Sequence Edits in a Nanobody Directed at an Asp23/Gls24 Family Protein

The target is an Asp23/Gls24 family envelope stress response protein from Anaerococcus.

Target sequence: MAREFKYGSVKIANETIETIAKTAAEEINGVVELEELDSKELKKASNISVFEGFVTIDLNLVLRADVNVRKTIKHVQENVKRQVETMTGLLVKRVNVQVNSLKI

Starting nanobody, numbered sequentially along the chain: QVQLVESGGGLVQPGGSLRLSCAASGFTFSSYSMSWVRQAPGEGFEWVSSIFPGGLAIDGDSAKGRFTTSRDDAKNTLYLQMSNLQPEDTGVYYCATFRIVGGIIEFESWGQGTQVTVSS

Structure prediction before any mutation:
Amino acid sequence: MAREFKYGSVKIANETIETIAKTAAEEINGVVELEELDSKELKKASNISVFEGFVTIDLNLVLRADVNVRKTIKHVQENVKRQVETMTGLLVKRVNVQVNSLKI
Amino acid sequence: QVQLVESGGGLVQPGGSLRLSCAASGFTFSSYSMSWVRQAPGEGFEWVSSIFPGGLAIDGDSAKGRFTTSRDDAKNTLYLQMSNLQPEDTGVYYCATFRIVGGIIEFESWGQGTQVTVSS
């Protein structure tokens, strides 16, 4: 028996999807955590965008200089897709990653 | 079998605080997404907040800035810290498991609820 909700169905906000994606990216060794960045670096590190229904995720990341960039990007893409799909039940069509800078 | 038992409700004055607990058993608590949901007398249910495995919490409009949802996986317990309570917060508070399907939260197992009354 379905319970009647005062405001209807509870839909997760796009901001929540973006937070999941950010957290999943930061789990990968070599990705600089966005909270460690100053405001200028923050604008370079990520512009996470999510389109309702068909999720395309655009990430602007800062990586440590001592990592394999290509391998790190691949791991980010795989983990972000996995985590977003698992936690939200939405389909991720694409994870686009731009490395804006390297941090020494 | 999933069991959820809420506690910590009671009578408080406006502006007061309460901490609710939800004791969970019969499943691997650390792997489940959990929610607080409330119901005022004569009204439908209202989603209050949710928390994913790993501790990411999301809040409904009524909870933002006033309520904090947390979990202690070692104790199999979900918490709701409520502050600055107002009469409109009066109701029965339930904990529930949930999953998300196509971006929609679906609640699965529910506790019996604990009464919160905010009255002068």

All structures and binding effects described here are computed, and none has been measured.

1. With I104->V/I105->L in the binder's CDR3, the modelled interface improves. V104 still lies against target K11, while L105 keeps the backbone hydrogen bond to target V10 and the contact with V10 and I12. The partners are unchanged, so a better fit of similar hydrophobic side chains is only an inference. This variant becomes the parent sequence.

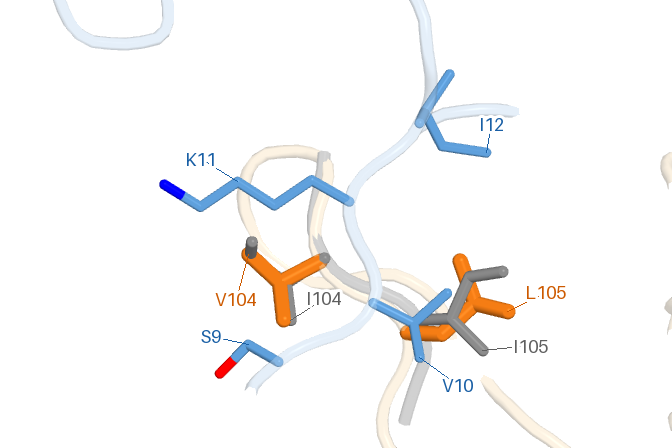
I104->V/I105->L beside target S9 to I12, with old side chains in gray, new ones in orange and target residues in blue. The close-ups each come from a single predicted structure, whose polar contacts are dashed; the text follows the consensus of the predictions, so the two can differ.

2. The CDR3 pair I100->L/G103->W ranks lower than the parent sequence. L100 retains target I12 and T88 and adds L90. W103 reaches target I12, I17, V50 and L90, keeping glycine's backbone bond to I12 but losing that to T88. Binder F52 also shifts from target M87 to T16. Wider hydrophobic contact brings no net benefit here, and both edits are dropped.

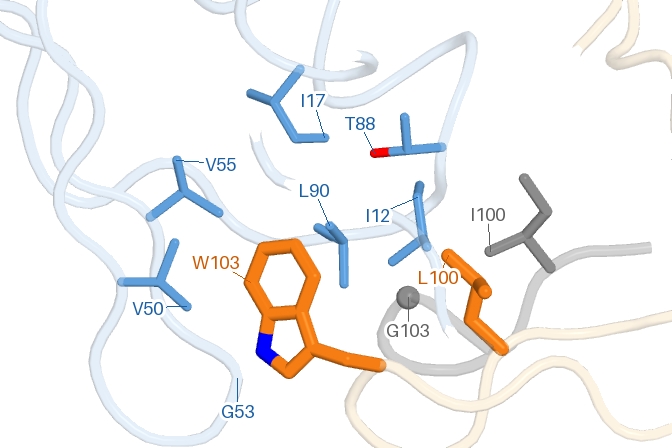
I100->L/G103->W among target I12, I17, V50, T88 and L90.

3. F52->L/I100->V makes predicted affinity fall steeply. In the parent sequence, F52 of CDR2 rests on target M87, and binder I100 meets target I12 and T88. The variant cannot be placed reliably. Both replacements are hydrophobic but smaller, which suggests that side-chain volume matters at this surface.

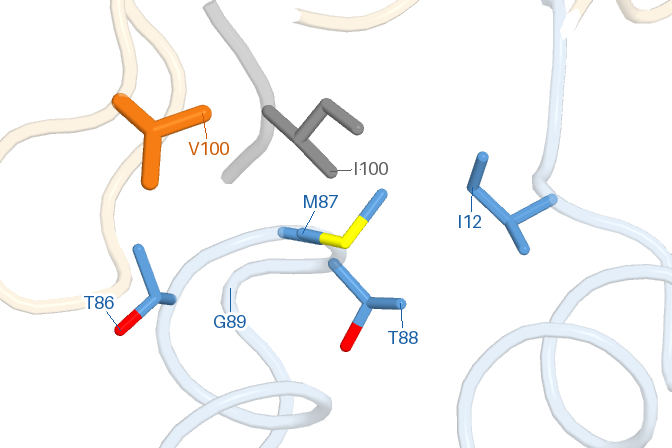
I100->V laid onto the parent pose, near target I12, M87 and T88.

4. G103->I/F107->A is predicted to be severely damaging, and no dependable binding arrangement emerges. Alanine removes the CDR3 ring that covered target F5 and V10, while branched isoleucine may restrict a backbone that bonded to target I12 and T88. Either edit could be responsible.

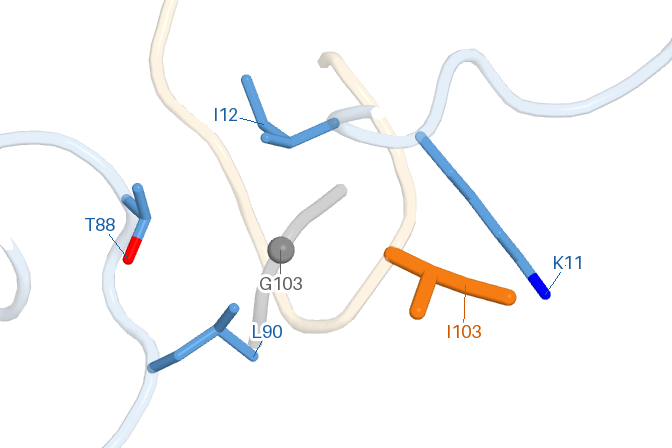
G103->I with target K11, I12, T88 and L90.

5. After L56->N/I100->S, the nanobody is far less likely to bind, by the model. Its L56, in CDR2, touched target T19, and its I100 touched target I12 and T88. Polar replacements probably cover these surfaces poorly, although the variant's position is too uncertain to show this.

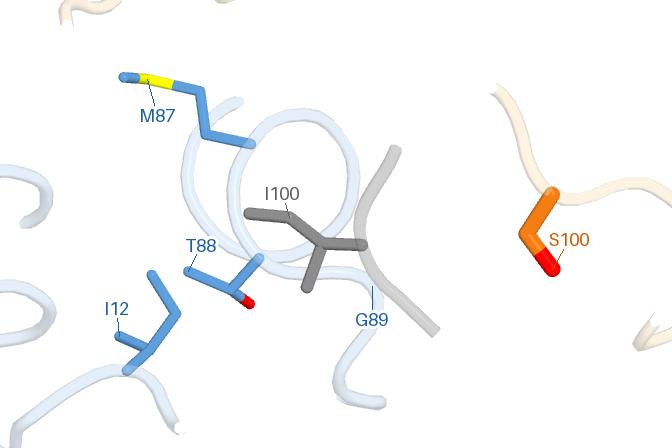
I100->S superimposed on the parent pose, with target I12, M87, T88 and G89.

6. The modelled interface deteriorates greatly with I100->N/L105->K, and the binder sits differently. N100 leaves target I12 and T88 for E85, L91 and the backbone of L90. K105 loses leucine's pairing with target V10 and lies near the like charge of target R3. The original hydrophobic site plausibly disfavors these polar groups.

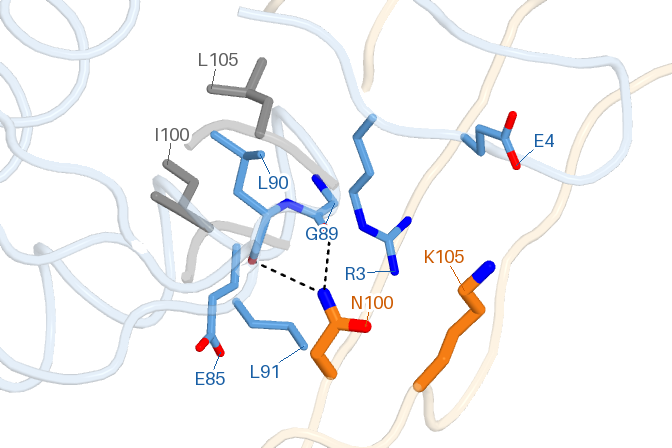
I100->N/L105->K with the old binder laid onto the new pose, near target R3, E85, L90 and L91.

7. G103->Y/V104->Y is predicted to be tolerated, ranking about level with the parent sequence. Y103 keeps the backbone bond to target I12 and loses that to T88, but it bonds to the backbone of target G53 and touches K11, I12, V50, V55 and L90. Y104 contacts target S9 as well as K11. Gains may offset losses, and the parent sequence is retained.

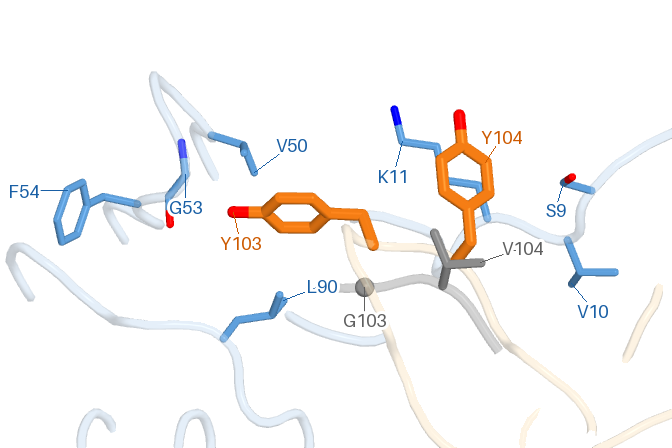
G103->Y/V104->Y beside target S9, K11, V50, G53 and L90.

8. F52->W/G103->P ranks far lower and yields no trustworthy complex. Proline lacks an amide hydrogen and stiffens the chain, so it may disrupt the backbone bonds that glycine made to target I12 and T88. Tryptophan may also be too bulky where phenylalanine met target M87.

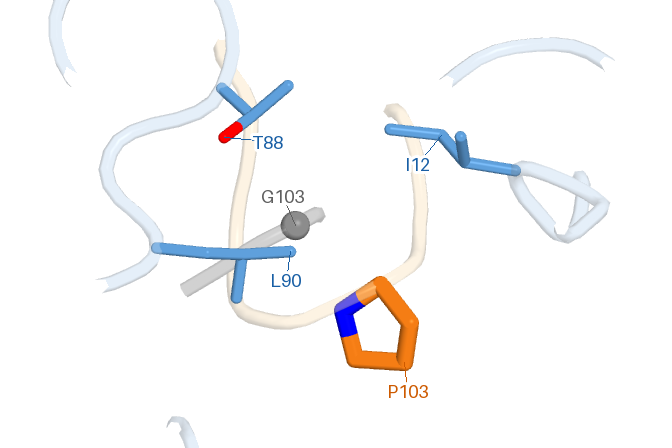
G103->P with target I12, T88 and L90.

9. Predicted affinity falls sharply with G103->Y/L105->W, and the binding mode is unresolved. Y103 was tolerated in step 7, albeit alongside Y104, so suspicion rests mainly on W105. Its large ring may not fit where leucine lay against target V10 and I12.

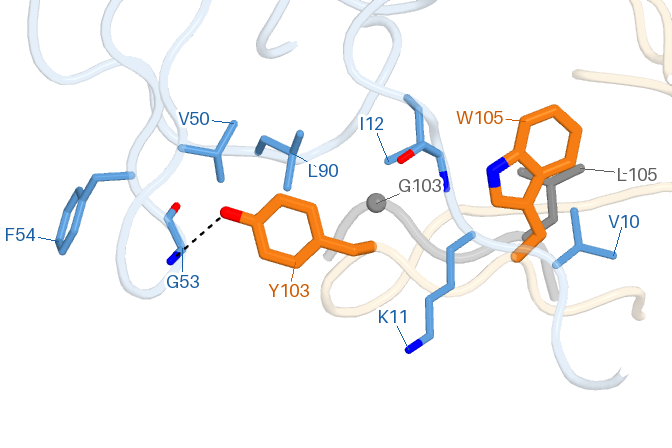
G103->Y/L105->W among target V10, K11, I12, V50 and L90.

10. With I100->N/G103->E, binding is much less likely, by the model, which finds no convincing placement. Both original residues engaged target I12 and T88. An amide and a carboxylate would probably be costly to bury in that largely nonpolar neighborhood.

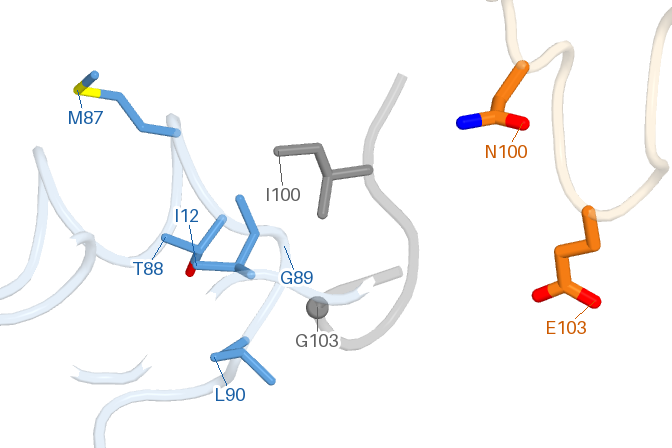
I100->N/G103->E laid onto the parent pose, near target I12, T88 and L90.

11. F52->N/L105->P is predicted to be highly damaging. The binder adopts another pose, in which N52 still touches target M87 and bonds to Q83, while P105 meets target L91 instead of V10 and I12. Proline cannot donate a backbone hydrogen bond, which may help explain the lost pairing with V10, though the ring at binder position 52 is also gone.

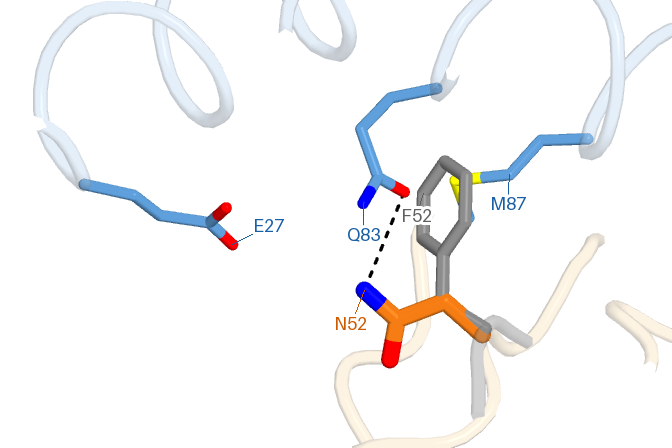
F52->N with the old binder laid onto the new pose, beside target E27, Q83 and M87.

12. Under I100->H/L105->F, the modelled interface deteriorates markedly. Two aliphatic side chains that shared target I12 become rigid rings. Crowding is a possible cause, but there is no reliable structure against which to check it.

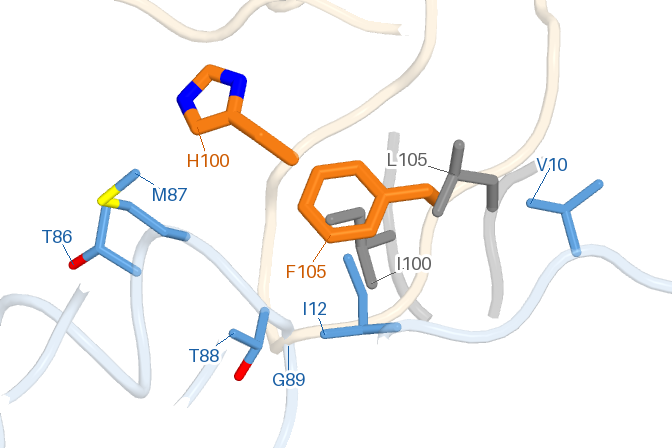
I100->H/L105->F superimposed on the parent pose, with target V10, I12, M87 and T88.

13. I100->A/G103->W ranks far below the parent sequence and has no well-defined position on the target. It differs from the milder setback of step 2 only in having alanine rather than leucine at 100. In the presence of W103, that position therefore appears to need enough bulk to reach target I12 and T88.

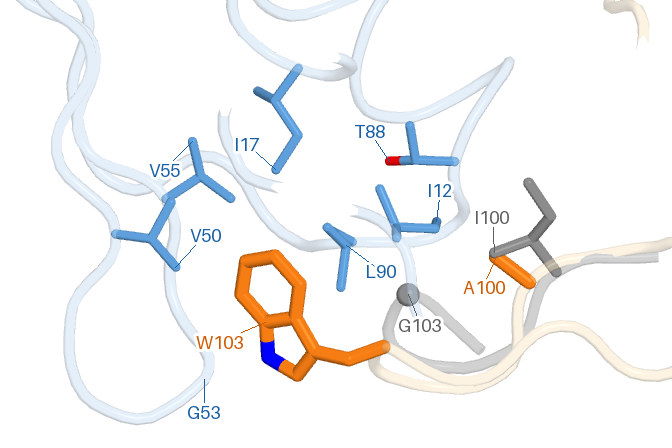
I100->A/G103->W among target I12, I17, V50, T88 and L90.

14. Predicted affinity rises when S33->G/F107->H is applied to the parent sequence, still that of step 1. Position 33, in CDR1, makes no persistent target contact before or after. H107 keeps target F5 but gives up V10. Binder F45 and W47 gain contact with target E4 and F5 respectively, while binder L56 leaves target T19. These shifts do not clearly explain the gain. Both edits are carried forward.

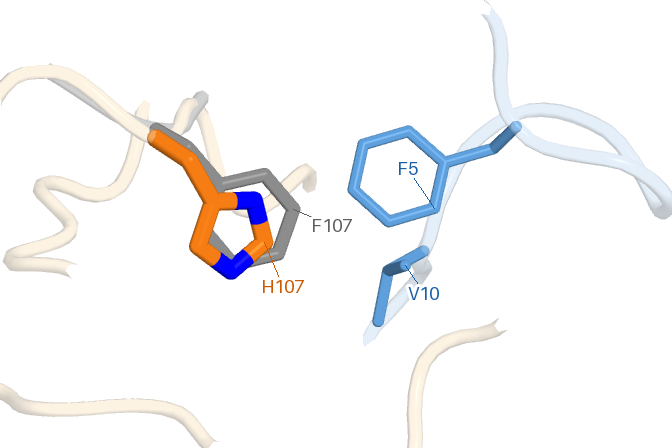
F107->H beside target F5 and V10.

15. I58->F/H107->F is predicted to be advantageous. The restored F107 again spans target F5 and V10, and F58 in CDR2 offers target T16 a broader face than isoleucine did. Binder F52 gains target I20 and binder L56 recovers T19, whereas binder W47 and I100 lose target F5 and I12 respectively. Neither edit can be credited alone, and both enter the parent sequence.

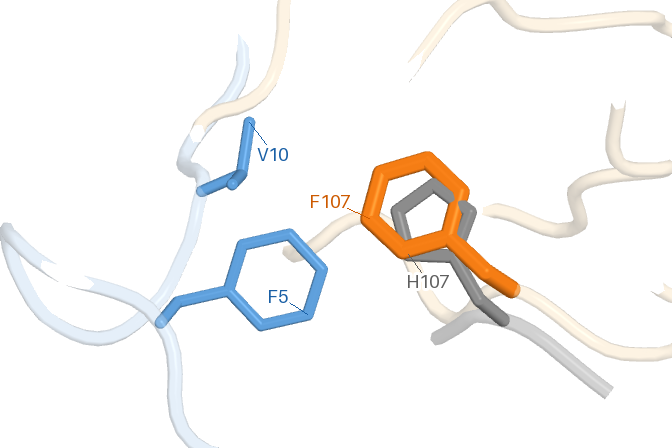
H107->F beside target F5 and V10.

16. F58->K/F107->W ranks much lower than this new parent sequence. K58 still touches target T16, and W107 still touches target F5 and V10, so the contacts do not account for the drop. A partly buried charge or an oversized ring might.

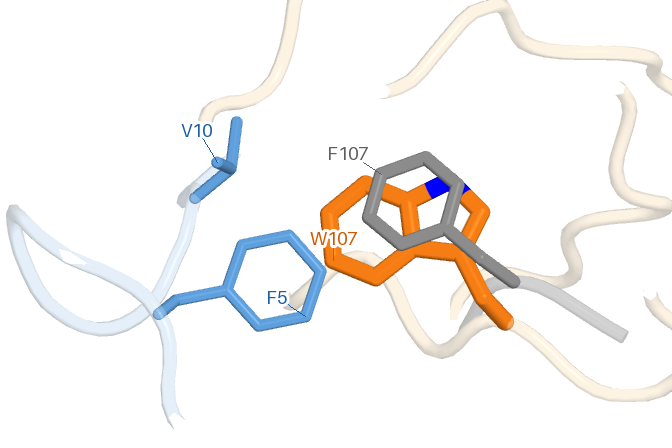
F107->W with target F5 and V10.

17. The modelled interface deteriorates with F52->L/G103->K. L52 holds target M87 but not I20. K103 touches target I12 and V50 and bonds to N14, while losing the backbone bond to T88. Binder L56 adds target T16 and I20, and binder F58 adds target I12, apparently without making up the difference.

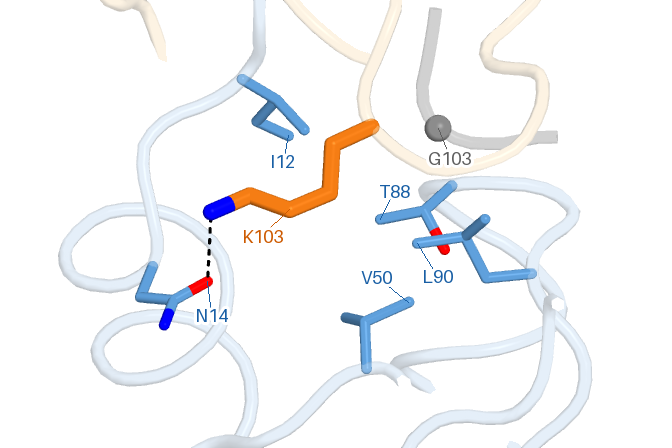
G103->K among target I12, N14, V50, T88 and L90.

18. F52->L/I100->Y brings a large fall in predicted affinity. This time L52 keeps target I20 and loses M87, while Y100 extends from target T88 to I12 and M87. Binder F107 parts from target V10. The tyrosine may be displacing its neighbors, since the other L52 variant of this parent fared less badly.

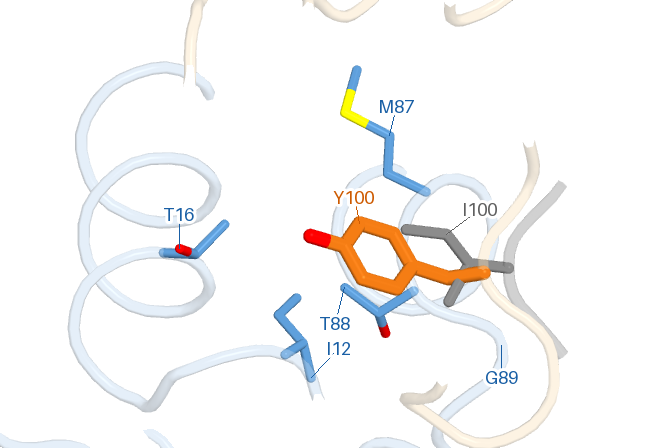
I100->Y near target I12, T16, M87 and T88.

19. F58->T/G103->W leaves the nanobody far less likely to bind, by the model. T58 only grazes target T16, and binder F52 trades target I20 for I12 and T16. W103 again reaches target I12, I17 and V50 without the backbone bond to T88. Poorer coverage of the helix bearing T16 may contribute, and the parent sequence stands.

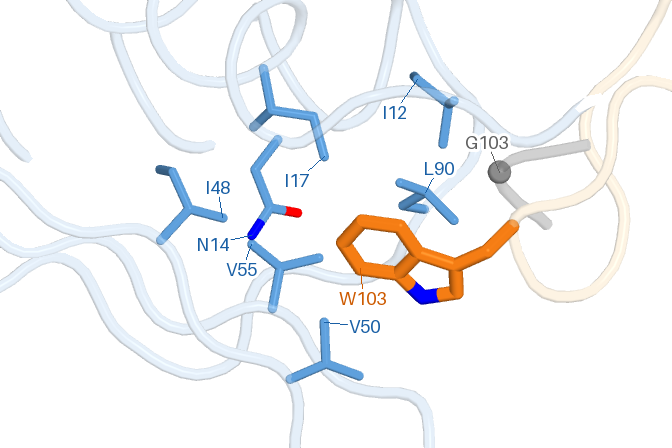
G103->W among target I12, I17, V50 and L90.

The best design is that of step 15, which carries S33->G/I58->F/I104->V/I105->L. It ranks far higher than the starting nanobody, and its interface is predicted with confidence.

Final sequence: QVQLVESGGGLVQPGGSLRLSCAASGFTFSSYGMSWVRQAPGEGFEWVSSIFPGGLAFDGDSAKGRFTTSRDDAKNTLYLQMSNLQPEDTGVYYCATFRIVGGVLEFESWGQGTQVTVSS

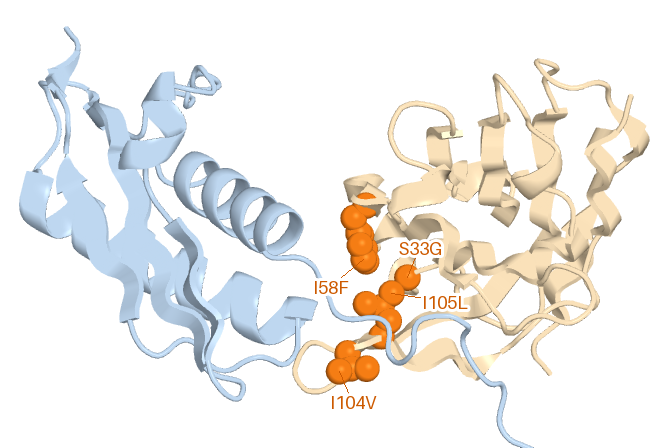
The final complex, with the target in pale blue, the binder in pale orange and side chains that differ from the start as orange spheres.

The predictions favor a binder that grips the target's N-terminal stretch through backbone pairing and hydrophobic contact. In the binder framework, F45 pairs with the backbone of target E4 and K6, and joins binder V37 and W110 around target F5. Binder E46 and W47 meet target Y7 and V10, while binder E43 and K64 form salt bridges with target K6 and E15. These framework positions were never edited, so their tolerance is unknown.

In CDR3, the favored residues are medium-sized aliphatics at 100 and 105, with isoleucine against target T88 and leucine against target V10 and I12, and phenylalanine at 107 over target F5 and V10. Histidine at 107 also appeared in an improved design. Glycine at 103 permits backbone bonds to target I12 and T88, although tyrosines at 103 and 104 together are tolerated. In CDR2, the predictions favor hydrophobic cover for the target helices: F52 on I20 and M87, L56 on T19, and F58 on T16. The roles of binder G33 and V104 remain uncertain.

Because the edits came in pairs, most single-position preferences are inferences. With that limit, the predictions disfavor small, polar or aromatic replacements at 100, charge or large rings at 105, proline in the paired CDR3 backbone, and replacing phenylalanine at 52 or 58. Extra contacts from a larger side chain are no assurance of a better predicted interface.